Substitutions in a minibinder against TsaE

The target was the tRNA threonylcarbamoyladenosine biosynthesis protein TsaE from Acetobacteraceae.

Target sequence: MLLTLSSPQKTVSLAAQLAARIEPGDCLALTGELGAGKSTFARGFLRVLSEDPALDVPSPSFSLVQPYDTVKGPVFHYDLWRLSGPDELYELAWDDACEAIMIVEWPQRAEELLPINALHLTFSYGEAENERKVLLEGWPEERLTGLAL

Starting binder sequence: SRRAIRKVATRSLRIMREVSDGDEEEIQKFRRILQRYYYADQDERDDIEEELLHYTVEVAKIKDPLSPEEKEEKIEEQKGLLEELYELLKQR

The predicted pose of the binder on its target:
Amino acid sequence: MLLTLSSPQKTVSLAAQLAARIEPGDCLALTGELGAGKSTFARGFLRVLSEDPALDVPSPSFSLVQPYDTVKGPVFHYDLWRLSGPDELYELAWDDACEAIMIVEWPQRAEELLPINALHLTFSYGEAENERKVLLEGWPEERLTGLAL
Amino acid sequence: SRRAIRKVATRSLRIMREVSDGDEEEIQKFRRILQRYYYADQDERDDIEEELLHYTVEVAKIKDPLSPEEKEEKIEEQKGLLEELYELLKQR
């Protein structure tokens, strides 16, 4: 499913709609170029679930993981760019995180340890200046029914 | 359980890494089929399981990184993992 995000507010709206559908055991795998919308999405998602519109959500580039307490239980935000190899994930609470909600940046670094039930979001630039696109893959279509942008 | 499903799926994907000689494109194609299998209705799972096994066999033939004996062992291991996954998904 390819969606056009005509403004950053549309990216936040998508994040809120996916936050409403997310359940413990789900994984959001985020891919895309710098500035294509990953951080805006992750921040919007965590602000909604945390019920904190001022929440600061930096990518955990040095720690590789940052946990958050939310109304749907723990959410683990991973940035795997600096991951040495997939087996390091066992030292980063990966087994517990897979039973909770995960947001994973650089998901290819997890290799075979990335959950097979992950929803993949691939962000890219659109044609207009503030336009972005996102490709959603991995969830069955009925789980995405009613997305309104 | 979700943990058991995850562990069997990880092992199945690692078989694909071995038979594909680390070809990421082939591994990701197999992952997409596994994901359909995870979300499929029980009625669909027999056909998708056959698709997963067939894809493993075809990639092993094309890449040919293993001896004939090793290839047979990995294909048989994959068959066993897919059967285990079938039972785990049926019980949830």
């Amino acid at each position: 499913m390819l969606l056009t995000l005509s403004s950053p507010q549309k990216t936040v709206s998508l994040a809120a709609q996916l936050a409403a559908r997310i359940e413990p055991g789900d994984c959001l795998a985020l891919t895309g170029e710098l500035g294509a919308g990953k951080s805006t999405f992750a921040r919007g998602f965590l602000r909604v679930l945390s019920e904190d519109p001022a929440l600061d959500v930096p990518s955990p580039s040095f720690s590789l993981v940052q946990p958050y307490d939310t109304v749907k239980g723990p959410v683990f935000h991973y940035d795997l760019w600096r991951l040495s190899g997939p087996d390091e994930l066992y030292e980063l609470a990966w087994d517990d995180a897979c039973e909770a909600i995960m947001i994973v940046e650089w998901p290819q670094r997890a290799e075979e340890l990335l959950p097979i039930n992950a929803l993949h979001l691939t962000f890219s630039y659109g044609e207009a200046e503030n336009e972005r696109k996102v490709l959603l893959e991995g969830w069955p279509e009925e789980r995405l029914t009613g997305l309104a942008l | 359980s979700r943990r058991a499903i995850r562990k069997v799926a990880t092992r199945s994907l690692r078989i694909m890494r071995e038979v594909s000689d680390g070809d990421e494109e082939e591994i990701q194609k197999f992952r997409r089929i596994l994901q359909r299998y995870y979300y499929a209705d029980q009625d669909e799972r027999d056909d998708i399981e056959e698709e997963l096994l067939h894809y493993t066999v075809e990639v092993a033939k094309i890449k040919d990184p293993l001896s004939p004996e090793e290839k047979e062992e990995k294909i048989e291991e994959q068959k066993g993992l897919l059967e285990e996954l079938y039972e785990l998904l049926k019980q949830r």

All structures and binding changes here were predicted by computation, and none was measured.

1. The first candidate combined Y39W and E49K. Binder Tyr39, on helix 2, lay against target Asn117, Trp139 and Pro140, hydrogen bonding to Trp139 and the Asn117 backbone. Binder Glu49, on helix 3, had no steady contact. By prediction, this variant may well bind more tightly than the starting baseline, and both substitutions were kept. Trp39 retained the packing, reached target Arg143 and bonded to the Gly138 backbone instead, while binder Gln35 switched from the target backbone to His120. Since Lys49 made no lasting contact, the larger ring was the likelier contributor, though it was not tested separately.

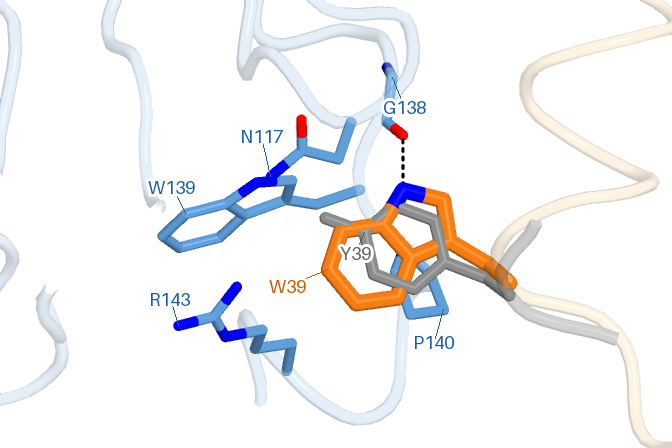
Y39W beside target Asn117, Gly138, Trp139, Pro140 and Arg143, with the old side chain gray, the new one orange and the target residues blue. Dashes in these pictures mark polar contacts in a single prediction; the text counts only contacts that most of the models share.

2. Next came Q35S, at the helix 2 glutamine now bonded to target His120. Relative to the baseline, Q35S seemed to favor complex formation in the model, and it was carried forward. Ser35 hydrogen bonded to the backbone of target Ile116 and Gly138. A short side chain probably placed its polar group close to that backbone with little flexibility to lose.

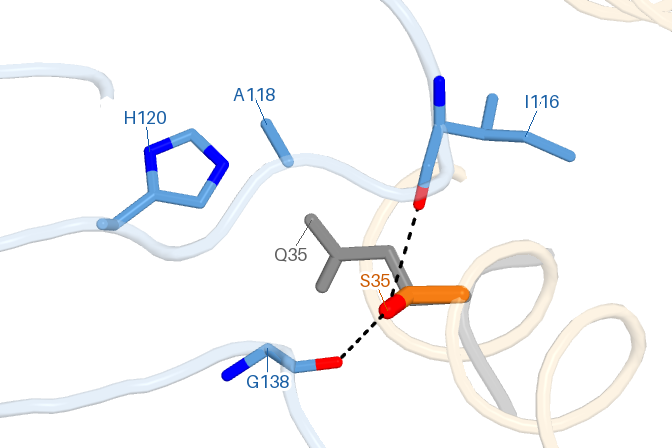
Q35S with target Ile116, Ala118, His120 and Gly138.

3. E84R reversed a charge on binder helix 4, where Glu84 had no stable target partner. The predicted result was essentially no change from the baseline, which stayed as it was. Arg84 found no partner either, presumably explaining the indifference.

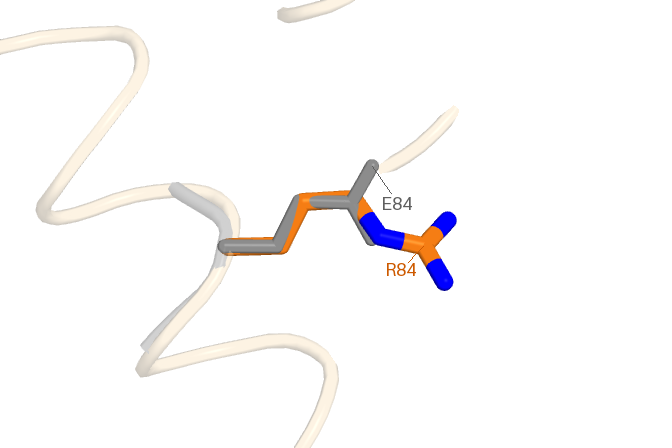
E84R, with no target residue near enough to show.

4. This candidate carried R14K, I27T, R31P and W39Y. Binder Arg14 rested on target Glu112, which binder Ile27 only grazed. Binder Arg31 bonded to the backbone of target Glu111 and Leu114, and Trp39 covered the patch around target Pro140. The variant may well bind less tightly than the baseline, according to the model. Lys14 kept its packing, Tyr39 regained its original hydrogen bonds and binder Arg32 paired with target Glu137, but Thr27 and Pro31 lost contact. Proline was a plausible culprit, since it cannot donate arginine's hydrogen bonds and tends to disrupt helices.

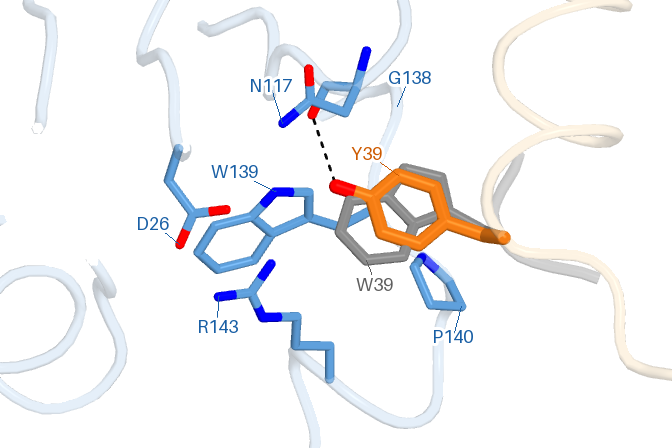
W39Y among target Asn117, Gly138, Trp139 and Pro140.

5. S35R, Y37F, W39Y and L53F came together. Binder Ser35 and Trp39 both bonded to the target's Gly138 backbone, whereas binder Tyr37 and Leu53 lacked steady contacts. Compared with the baseline, the set seemed to strongly disfavor the modelled complex. Arg35 merely leaned on target Gly138, and Tyr39 engaged only target Asn117 and Pro140. Arginine may have been too long to reproduce serine's backbone bonds.

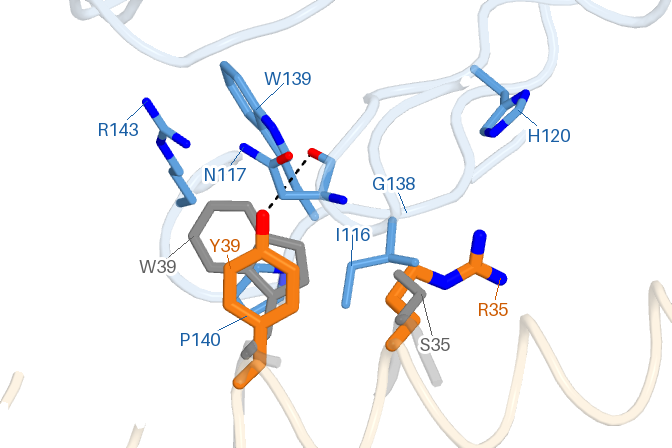
W39Y and S35R near target Ile116, Asn117, Gly138 and Pro140.

6. R6F, L13K, S35Q and W39L altered both contacting helices. On helix 1, Arg6 formed salt bridges with target Asp95 and Glu99, and Leu13 touched target Glu112; on helix 2, Ser35 and Trp39 held the region around target Gly138. The prediction was a large regression from the baseline. Phe6 packed against target Cys98, Pro115, Ile116 and Asn117, Lys13 and Gln35 found backbone hydrogen bonds, and Leu39 reached only target Pro140. Binder Arg31 traded its backbone bonds for target His120. The new contacts apparently could not repay the lost charge pairing and aromatic coverage.

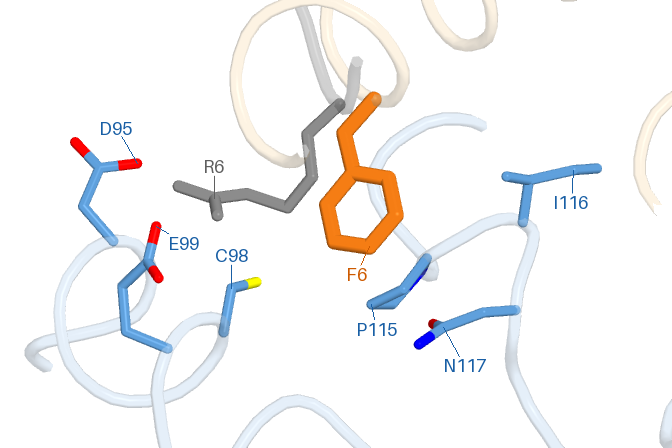
R6F with target Asp95, Cys98, Glu99 and Ile116.

7. The substitutions here were R6L, A9L, S35T and Y38I. Binder Arg6 paired with target Asp95 and Glu99, while binder Ala9, Ser35 and Tyr38 all met target Ile116. Taken as a whole, the variant was predicted to bind far less tightly than the baseline. It could not be placed reliably on the target, so its contacts were unknown. Lost salt bridges and crowding around target Ile116 were both possible causes.

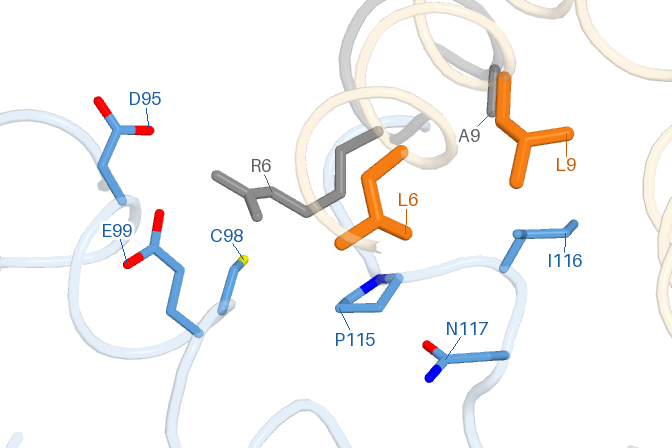
R6L and A9L near target Asp95, Glu99 and Ile116.

8. R2K, R3Q, L34I and Y38H followed. Binder Arg2 touched target Gly25 and paired with Glu99, binder Arg3 brushed target Asp95 and Glu99, and binder Leu34 and Tyr38 lay against target Ile116. Relative to the baseline, these substitutions seemed to disfavor the predicted complex. Ile34 and His38 preserved their packing partners, but Lys2 and Gln3 scarcely reached the target, and binder Arg6 lost its bridge to target Asp95. That suggested weaker charge pairing on helix 1 as the cause.

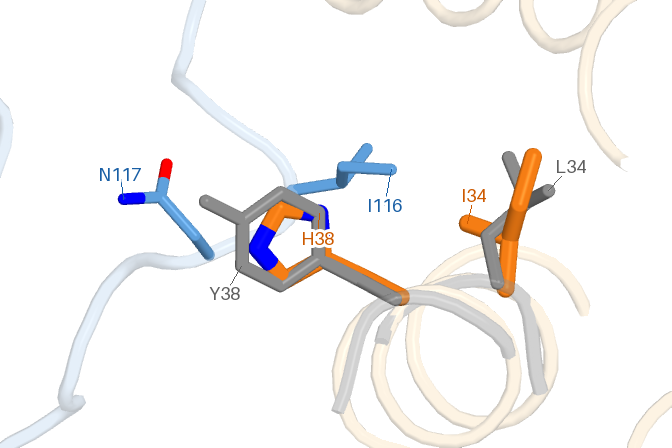
Y38H and L34I against target Ile116 and Asn117.

9. Another candidate combined R2K, R6I, R14N and Y38Q. The binder arginines had contacted target Asp95, Glu99 and Glu112 between them, and Tyr38 had covered target Ile116 and Asn117. The computed verdict was a steep drop from the baseline. No trustworthy binding geometry emerged, although removing positive charge opposite an acidic surface offered a reasonable explanation.

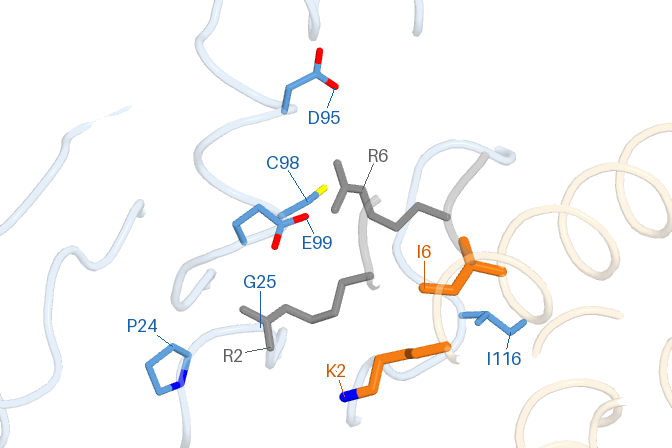
R6I and R2K near target Gly25, Asp95, Cys98 and Glu99.

10. R17W, R31V, L34Y and S35E were made together. Binder Arg17 formed salt bridges with target Glu111 and Glu112, binder Arg31 and Ser35 bonded to the target backbone, and Leu34 touched target Ile116. On the model's estimate, this variant may well bind much more weakly than the baseline. Its placement was too uncertain to read contacts from, but tryptophan and valine presumably could not replace the arginines' polar interactions.

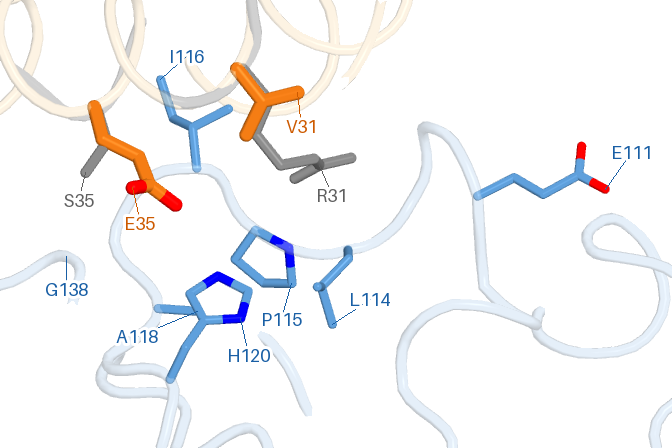
R31V and S35E overlaid on the baseline pose, near target Glu111, Leu114, Ile116 and Gly138.

11. K7R and S35E changed binder Lys7, which had no regular partner, and Ser35, which bonded to the backbone of target Ile116 and Gly138. Against the baseline, the pair seemed to disfavor complex formation in the prediction. Arg7 remained unengaged, while Glu35 touched target Ile116 and bonded to His120, as glutamine once had. The loss of serine's backbone bonds was the likely cost, since a carboxylate cannot donate to a backbone carbonyl.

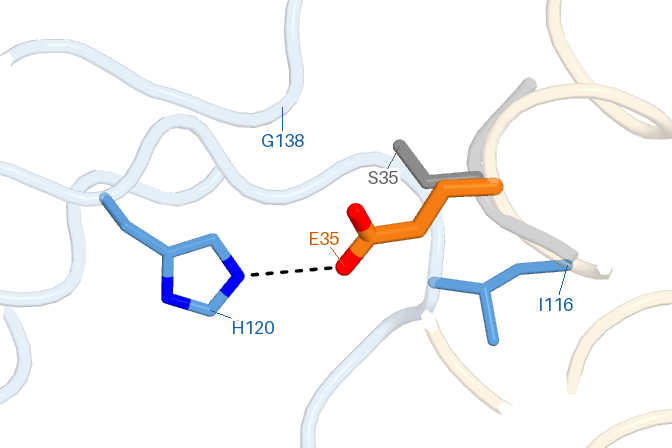
S35E with target Ile116, His120 and Gly138.

12. R2W and R17N replaced arginines at opposite ends of helix 1, the former paired with target Glu99 and the latter with Glu111 and Glu112. The model returned a large regression from the baseline. Trp2 lay against target Gly25 and Glu99, Asn17 lost contact, and binder Arg6 let go of target Glu99. Binder Arg3 and Arg14 gained salt bridges without rescuing the candidate, suggesting that the location of the charge pairs mattered.

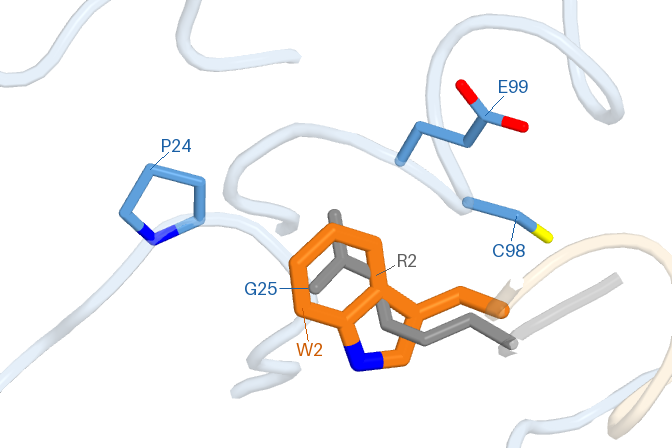
R2W beside target Pro24, Gly25, Cys98 and Glu99.

13. S35E and W39G altered the binder residues that bonded to the backbone of target Gly138. Taken together, they were predicted to leave binding far weaker than the baseline's. Glu35 again turned to target His120, Gly39 made no sustained contact, and binder Glu24 came near the like-charged target Glu111. The fall exceeded that of candidate 11, plausibly because glycine removed the ring's packing and also favors helices poorly.

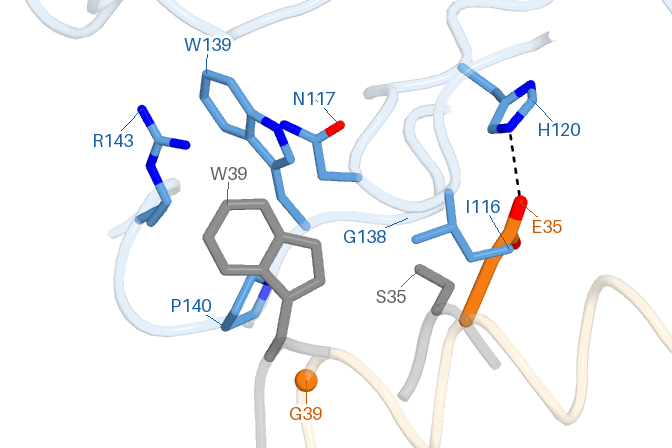
W39G and S35E near target His120, Gly138, Trp139 and Pro140.

14. R6W, R14E, R17Y and W39V replaced binder arginines facing target Asp95, Glu99, Glu111 and Glu112, along with the ring over target Pro140. Relative to the baseline, the combination seemed to heavily disfavor the computed complex. The model settled on no dependable arrangement, so charge repulsion and lost packing remained only possible explanations.

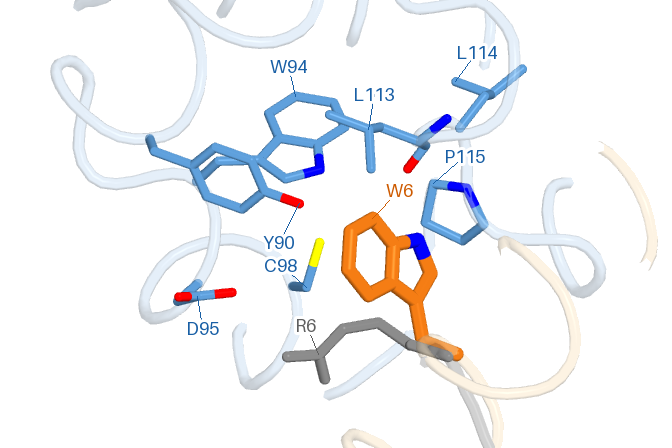
R6W overlaid on the baseline pose, near target Tyr90, Trp94, Asp95 and Cys98.

15. F30A, Y37M, L52A and E84R involved binder residues on helices 2 to 4, none in steady contact with the target. The prediction was an improvement on the baseline, and all four were adopted. The new residues also stayed off the interface, yet binder Arg14 gained a salt bridge to target Glu112, and Trp39 packed against target Arg143. The helices may have settled differently, but direct contacts at the substituted sites did not explain the gain. E84R had been neutral alone, and no single substitution could be credited.

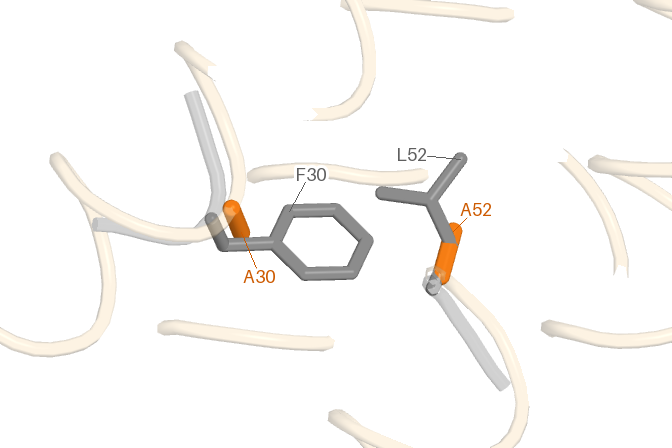
F30A and L52A, with no target residue within drawing range.

16. W39I replaced the binder ring that spanned target Asn117, Trp139, Pro140 and Arg143 and bonded to the Gly138 backbone. Taken alone, the W39I variant may well bind less tightly than the new baseline, as modelled. Ile39 touched only target Pro140, and binder Ser35 also lost its bond to target Gly138. Hydrophobicity alone seemed insufficient without tryptophan's broad face and ring NH.

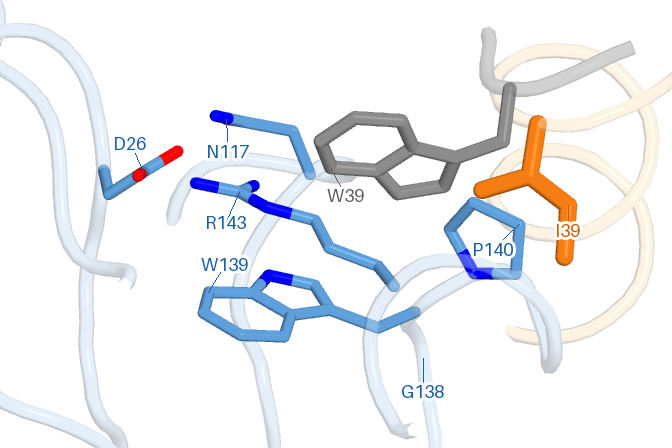
W39I among target Asn117, Gly138, Trp139, Pro140 and Arg143.

17. R2D and W39G changed the binder arginine paired with target Glu99 and the tryptophan covering the target's Pro140 patch. The computed outcome was a major regression from the baseline. Asp2 sat near the negative charge of target Glu99, Gly39 hardly reached target Pro140, and binder Arg6 lost its bridge to target Asp95. Repulsion and lost packing probably both contributed.

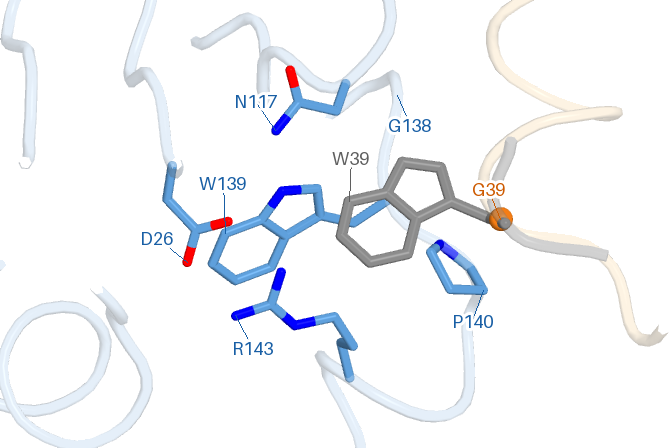
W39G with target Asn117, Trp139, Pro140 and Arg143.

The best design overall was candidate 15, carrying F30A, Q35S, Y37M, Y39W, E49K, L52A and E84R. It was predicted to bind far better than the start, with a confidently modelled interface.

Final sequence: SRRAIRKVATRSLRIMREVSDGDEEEIQKARRILSRMYWADQDERDDIKEEALHYTVEVAKIKDPLSPEEKEEKIEEQKGLLERLYELLKQR

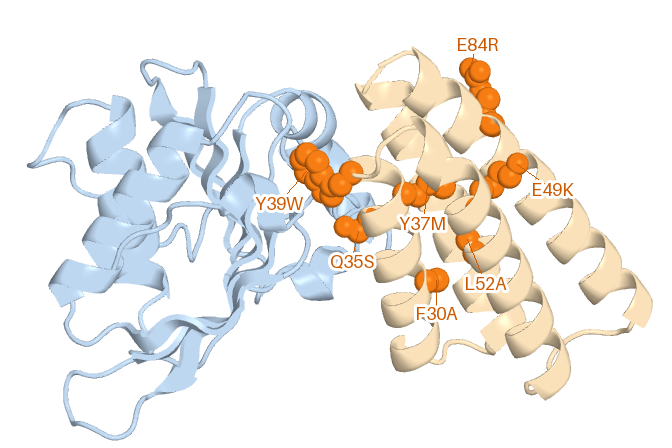
The final complex, with the target pale blue, the binder pale orange and side chains that differ from the start as orange spheres.

On binder helix 1, the predictions favored arginines facing the target's acidic residues: Arg2 and Arg6 at the Asp95 and Glu99 patch, and Arg14 and Arg17 at the Asp87, Glu111 and Glu112 patch. These were only changed in combinations, so their individual worth remained uncertain. The same held for binder Arg31, which bonded to the target backbone, and for binder Ala9, Leu34 and Tyr38, which packed around target Ile116.

The clearest preferences were on binder helix 2, where single substitutions supported a small hydrogen bond donor, serine, at position 35 and a broad aromatic side chain, tryptophan, at position 39. The predictions argued against long side chains at 35, small or aliphatic ones at 39, and combinations that removed the contacting arginines or set acidic residues opposite the target's own.